The target is the competence transcription factor ComK from Bacillota.

Target sequence: MVKEDERMYHACLSTHNYLNEMCLMNGFSLKGRQEAFIYQMKTKKFIPVVVNISKQEVYFPTKSKKAHDCIWINYANIQNVMYYHSYCRISFKDGTFLDCDHPKRIRNSMHLIFRFLNKNTPF

Starting nanobody, numbered sequentially along the chain: EVQLVESGGGLVQTGGSLRLSCTASGSLASINNIGWYRQVPGTQYELVAGIMSTGLKLYEDSVKGRFTISRDNAKNTLYLQMNSLKPEDTGMYYCAGFRASSGTSSWGQGTQVTVSS

All structures and binding outcomes described here were computed rather than measured.

The first candidate combined G97→S and F98→L in the binder's CDR3 and ranked far worse than the starting design. F98 had rested against the target's I53, Q56 and L117, with its backbone hydrogen-bonded to N118, which G97 only grazed. The candidate could not be placed reliably on the target. A smaller side chain at 98 or crowding at 97 might have been responsible.

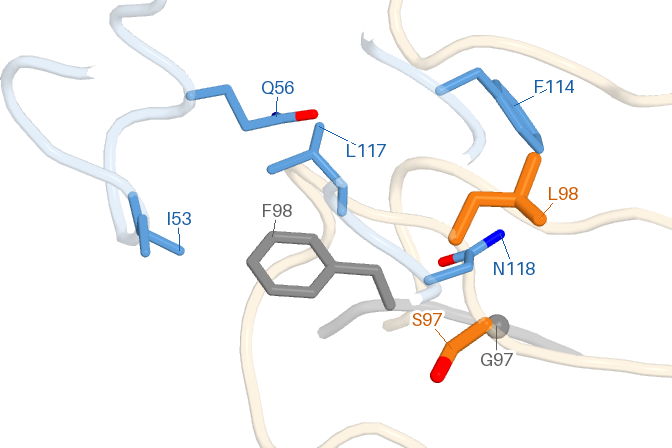
G97→S and F98→L are overlaid on the earlier pose near ComK's I53, Q56, L117 and N118, with old side chains gray, new ones orange and target residues blue. In every panel, a dashed line is a polar contact in that particular model; a bond that most other predictions lack is treated as absent in the text.

S105→F, also in CDR3, was predicted to bind much more weakly. The small serine had sat against the target's N118, and with phenylalanine no dependable binding arrangement emerged. There was probably too little room for a ring beside that polar residue.

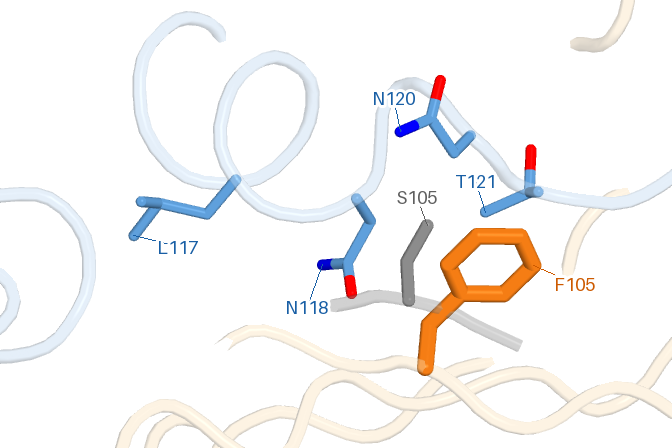
S105→F is shown with the target's L117, N118, N120 and T121.

With Y59→D in CDR2, the binder ranked better, and this candidate became the baseline. The tyrosine had only brushed the target's H111, whereas D59 hydrogen-bonded through its backbone to the target's R107. The binder's K64 also no longer lay near R107, easing a likely repulsion between positive charges. These changes seemed to outweigh the loss of contact between the binder's Y45 and W107 and the target's F123 and T121, respectively.

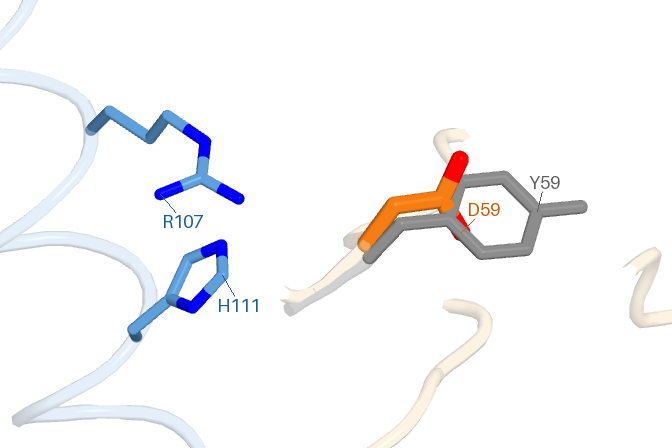
Y59→D is shown beside the target's R107 and H111.

The CDR1 replacement I34→N ranked far below the baseline. Both side chains made only marginal contact with the target's F114, so the contacts did not explain the drop. Isoleucine may have been supporting the nanobody's own hydrophobic core.

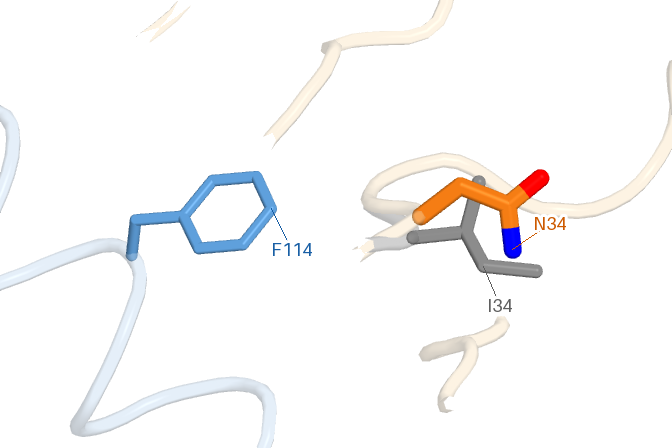
I34→N is shown near the target's F114.

Next came L58→E in CDR2, which was predicted to bind far worse. L58 had lain against M110, H111 and F114 on a target helix, and the glutamate version had no trustworthy placement. Burying a charge on this largely hydrophobic surface would probably have been costly.

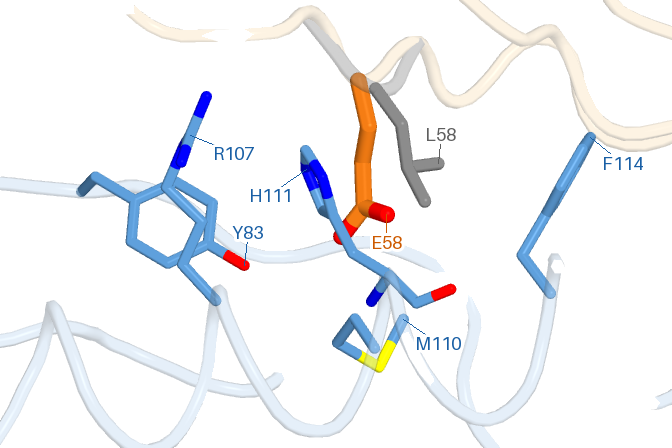
L58→E is overlaid on the earlier pose, near the target's M110, H111 and F114.

A candidate carrying I51→W in CDR2 ranked much worse. I51 had scarcely reached the target's F114, yet with tryptophan the model could not settle on a complex. The large ring may have disturbed the binder's own fold.

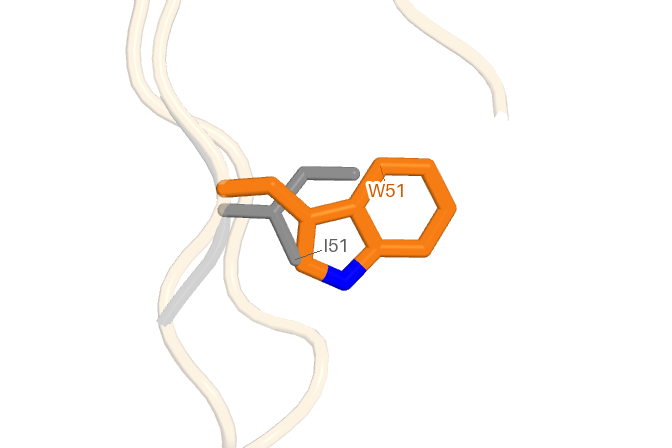
I51→W is shown with no target residue close enough to be drawn.

Pairing N33→L in CDR1 with L58→I gave much weaker predicted binding. In the baseline, N33 hydrogen-bonded to the target's Q56 and touched F114, while L58 covered M110, H111 and F114. No reliable pose was found. Leucine could not supply the asparagine's hydrogen bond, and isoleucine branches closer to the backbone than leucine, so either replacement could have spoiled the fit.

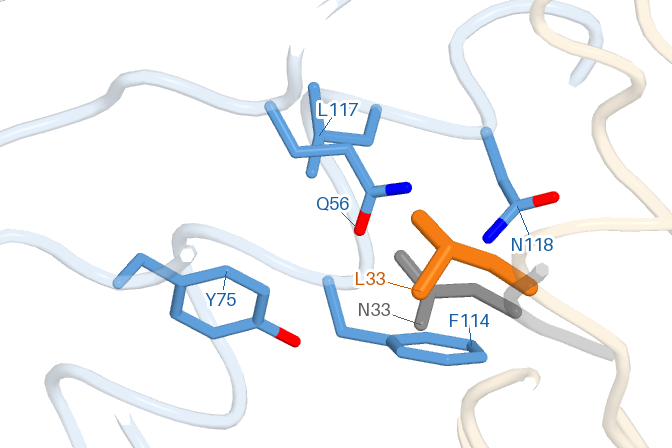
N33→L is shown among the target's Q56, Y75, F114, L117 and N118.

N33→D together with G103→L in CDR3 ranked far worse, and its position on the target was uncertain. Aspartate kept the size of N33 but added charge beside the target's F114 and removed a hydrogen-bond donor near Q56. Leucine added bulk where G103 had just skimmed the target's I53 and S54. The two effects could not be separated.

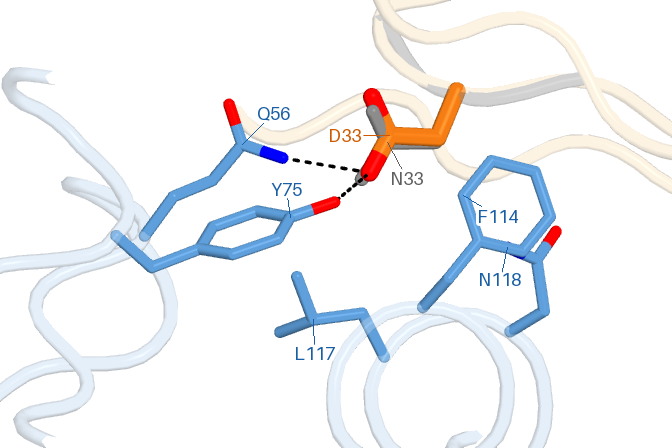
N33→D is shown with the target's Q56, Y75, F114, L117 and N118.

The candidate with N33→Q and M52→L, the latter in CDR2, was predicted to bind more tightly, and both replacements were carried forward. Q33 kept the contacts with the target's Q56 and F114, added hydrogen bonds to Y75, N118 and the F114 backbone, and reached L117. L52 stayed against F114 but gave up methionine's contact with Y75.

Elsewhere, the backbone of the binder's A96 gained a hydrogen bond to N118, and its Y45 and W107 regained the target's F123 and T121. Glutamine's longer reach with the same neutral amide was a plausible reason for the gain, although neither replacement was tried alone.

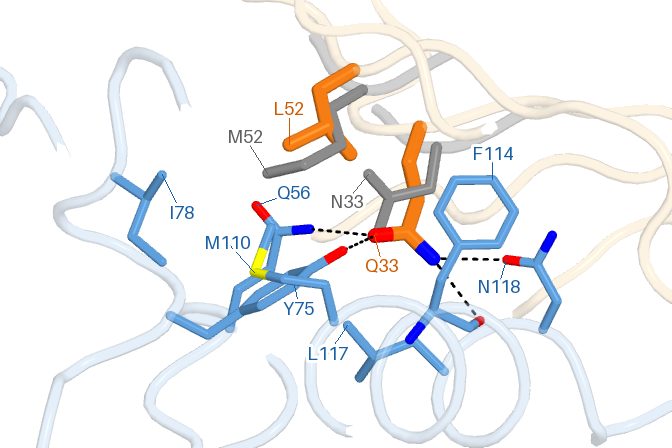
N33→Q and M52→L are shown with target residues including Q56, Y75, F114, L117 and N118.

Against this new baseline, L52→A with L58→Y ranked far worse. Both leucines had touched the target's F114, with L58 also meeting M110 and H111, and the candidate found no convincing pose. Alanine may have left a gap, or tyrosine may have been too large for its place on the helix.

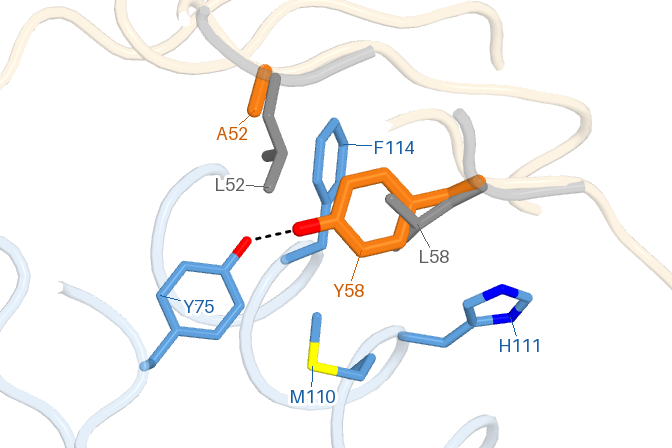
L52→A and L58→Y are shown against the target's Y75, M110, H111 and F114.

The CDR3 pair A100→P and G103→L was predicted to bind worse. P100 kept alanine's contact with the target's Q56, and L103 met I53 and S54 more fully than glycine had. However, the binder's F98 lost Q56, its S105 lost N118 and its W107 lost T121. Restricting the loop's flexibility may have moved these neighbors out of place.

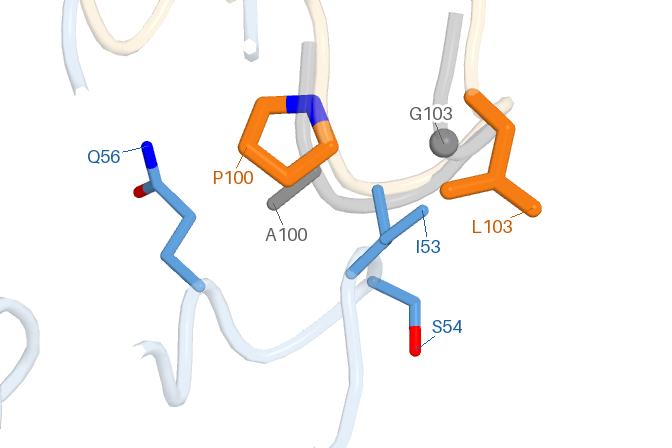
A100→P and G103→L are shown near the target's I53, S54 and Q56.

When L58→E was combined with G103→Q, the binder ranked much worse and could not be docked with confidence. The leucine contact with the target's M110, H111 and F114 was again sacrificed, while glutamine replaced a glycine at the edge of I53 and S54. The earlier result for L58→E alone suggested that it was enough to explain the drop.

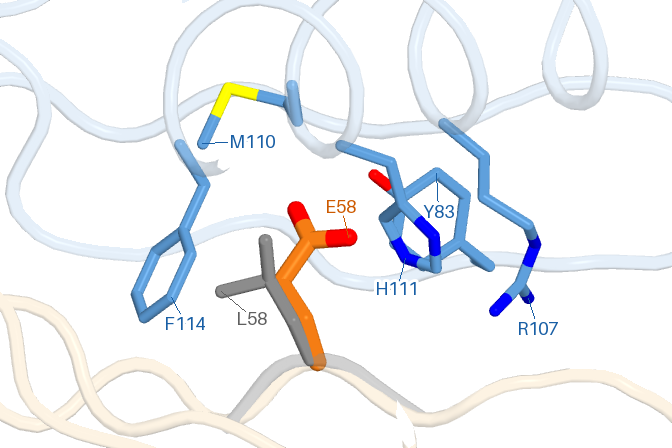
L58→E is laid onto the earlier pose beside the target's M110, H111 and F114.

Predicted binding was far weaker for Q33→E with T54→H in CDR2, and the complex was left uncertain. Glutamate has the length of Q33 but cannot donate a hydrogen bond, as the interaction with the target's F114 backbone would require. T54 had nestled against the target's Q79 and hydrogen-bonded to its backbone, an arrangement a histidine ring might not reproduce. Either loss could have mattered.

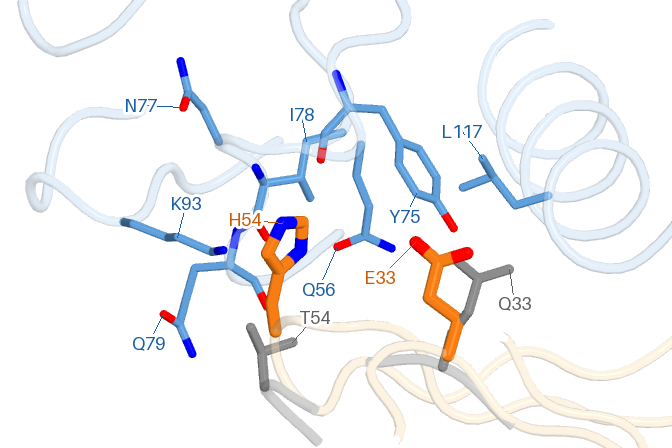
Q33→E and T54→H are overlaid on the earlier pose, near the target's Q56, Y75, Q79 and K93.

L52→F on its own ranked far worse. The ring reached the target's Y75 and M110 as well as F114, which leucine already touched, while the binder's S105 lost a hydrogen bond to the target's N120 backbone. Broader contact was therefore no guarantee of a better design. The rigid ring may have fitted less comfortably than leucine or methionine, though the contacts gave no clear explanation.

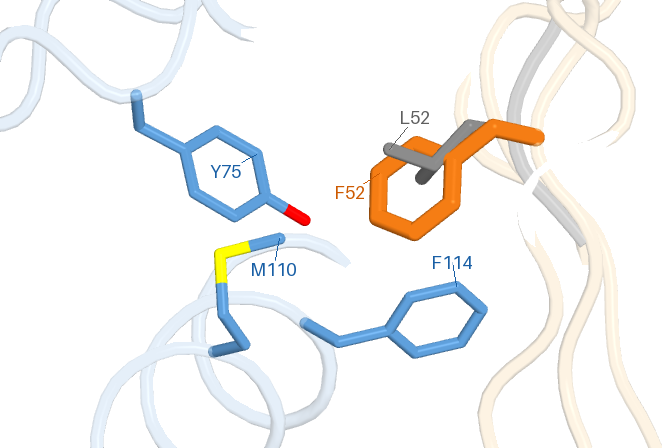
L52→F is shown with the target's Y75, M110 and F114.

L56→A in CDR2 with T104→R in CDR3 was predicted to bind better and became the baseline. A56 kept leucine's contact with the target's N80 but not V81, and neither residue at 104 engaged the target consistently. The differences lay largely elsewhere: the binder's D59 formed a salt bridge with R107, L52 reached M110 and T54 met K93, while its N32 and Y45 lost the target's Q56 and F123. Trimming position 56 may have let CDR2 settle more favorably, but an indirect contribution from the arginine could not be excluded.

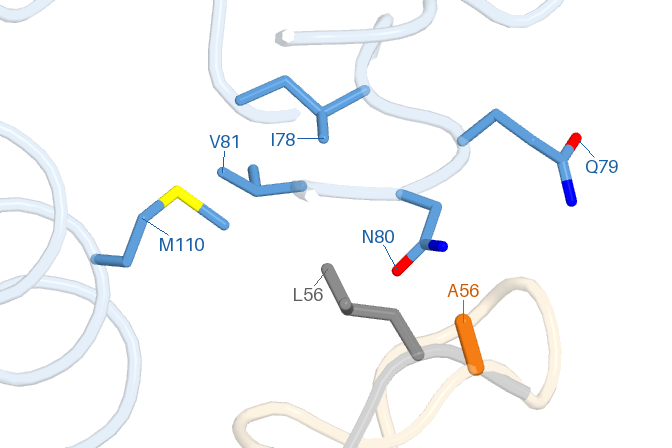
L56→A is shown near the target's Q79, N80, V81 and M110.

A candidate with S53→W in CDR2 and A96→L in CDR3 ranked far worse. W53 leaned on the target's K93, which serine had hardly reached, but L96 lacked alanine's backbone hydrogen bond to N118. The binder's N32, Y37 and L52 gained contacts with the target's Q56, F114 and Y75, respectively. Meanwhile Q33 lost its hydrogen bond to Q56, L52 left M110 and A56 left N80. The added bulk seemed to have shifted the interface to a poorer fit.

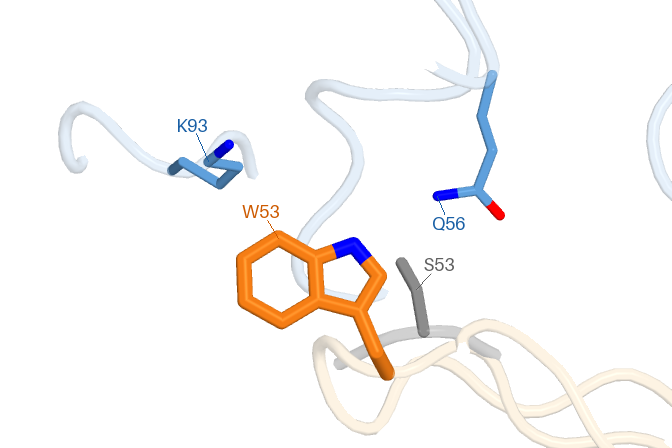
S53→W is shown beside the target's Q56 and K93.

G50→L in CDR2 and A100→F together were predicted to bind much more weakly. G50 had been in faint contact with the target's F114, and A100 with S54. Enlarging both left no credible pose, perhaps because one or both sites lacked space for a large side chain.

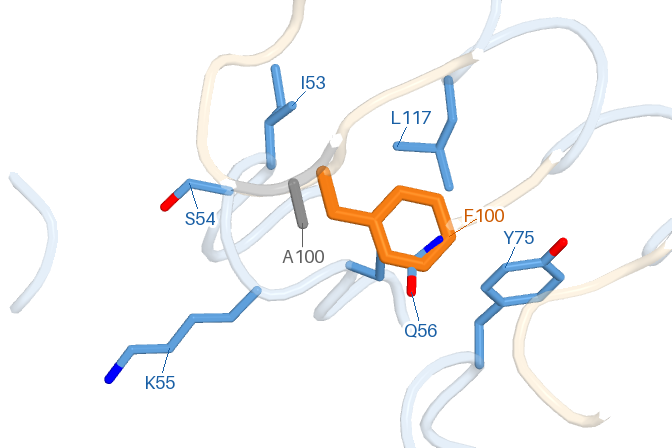
A100→F is laid onto the earlier pose near the target's I53, S54, K55 and Q56.

With G97→V and F98→Y, the binder ranked far below the baseline. V97 lost glycine's slight contact with the target's N118, and Y98 lay against L117 and N118, leaving the I53 and Q56 that phenylalanine had covered. The binder's Q33 lost its hydrogen bond to Q56, and its A96 and S105 lost interactions with N118. A new salt bridge from the binder's D61 to the target's R107 did not compensate. The branched valine or the added hydroxyl may have displaced CDR3.

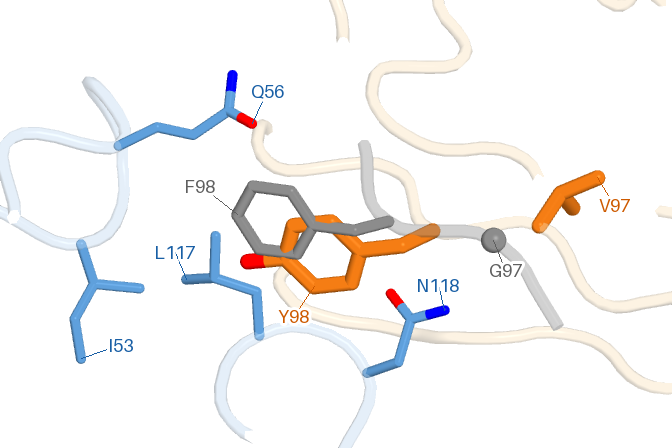
G97→V and F98→Y are shown with the target's I53, Q56, L117 and N118.

The best design overall carried N33→Q, M52→L, L56→A, Y59→D and T104→R. It ranked far better than the starting nanobody, and its interface was predicted with confidence.

Final sequence: EVQLVESGGGLVQTGGSLRLSCTASGSLASINQIGWYRQVPGTQYELVAGILSTGAKLDEDSVKGRFTISRDNAKNTLYLQMNSLKPEDTGMYYCAGFRASSGRSSWGQGTQVTVSS

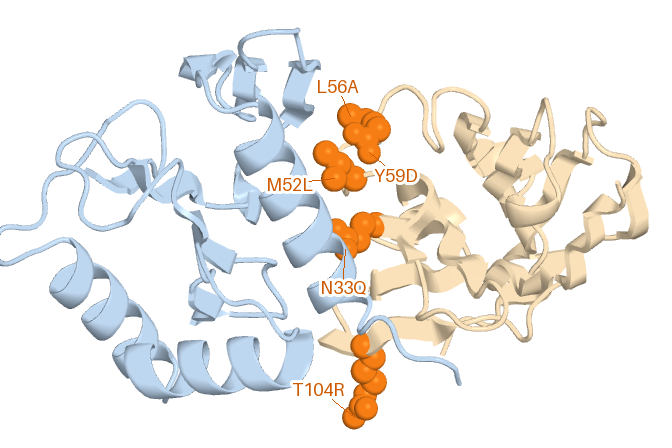
The whole final complex is shown with the target pale blue, the binder pale orange and side chains that differ from the start as orange spheres.

The predictions favored a binder that covered the target's M110, H111 and F114 with medium-sized hydrophobic side chains, namely L52, L58 and the framework's L47. At binder position 33 they favored a neutral glutamine, able to hydrogen-bond to the target's Q56, Y75, N118 and F114 backbone. The target's N118 was also held by the binder's Y37, A96, S105 and W107, while F98 covered the target's I53, Q56 and L117. Around the edge, the preferred design placed an acidic D59 opposite the target's R107, a compact T54 against Q79 and a small A56 beside N80.

The predictions disfavored charge at binder position 58, aromatic rings at 52 and 105, and the replacements tried at I34 and I51, even though those two hardly met the target. With less certainty, because the replacements came in pairs, they also argued against an acid or leucine at 33, changing F98, and enlarging the small residues at 50, 53, 96, 97, 100 and 103.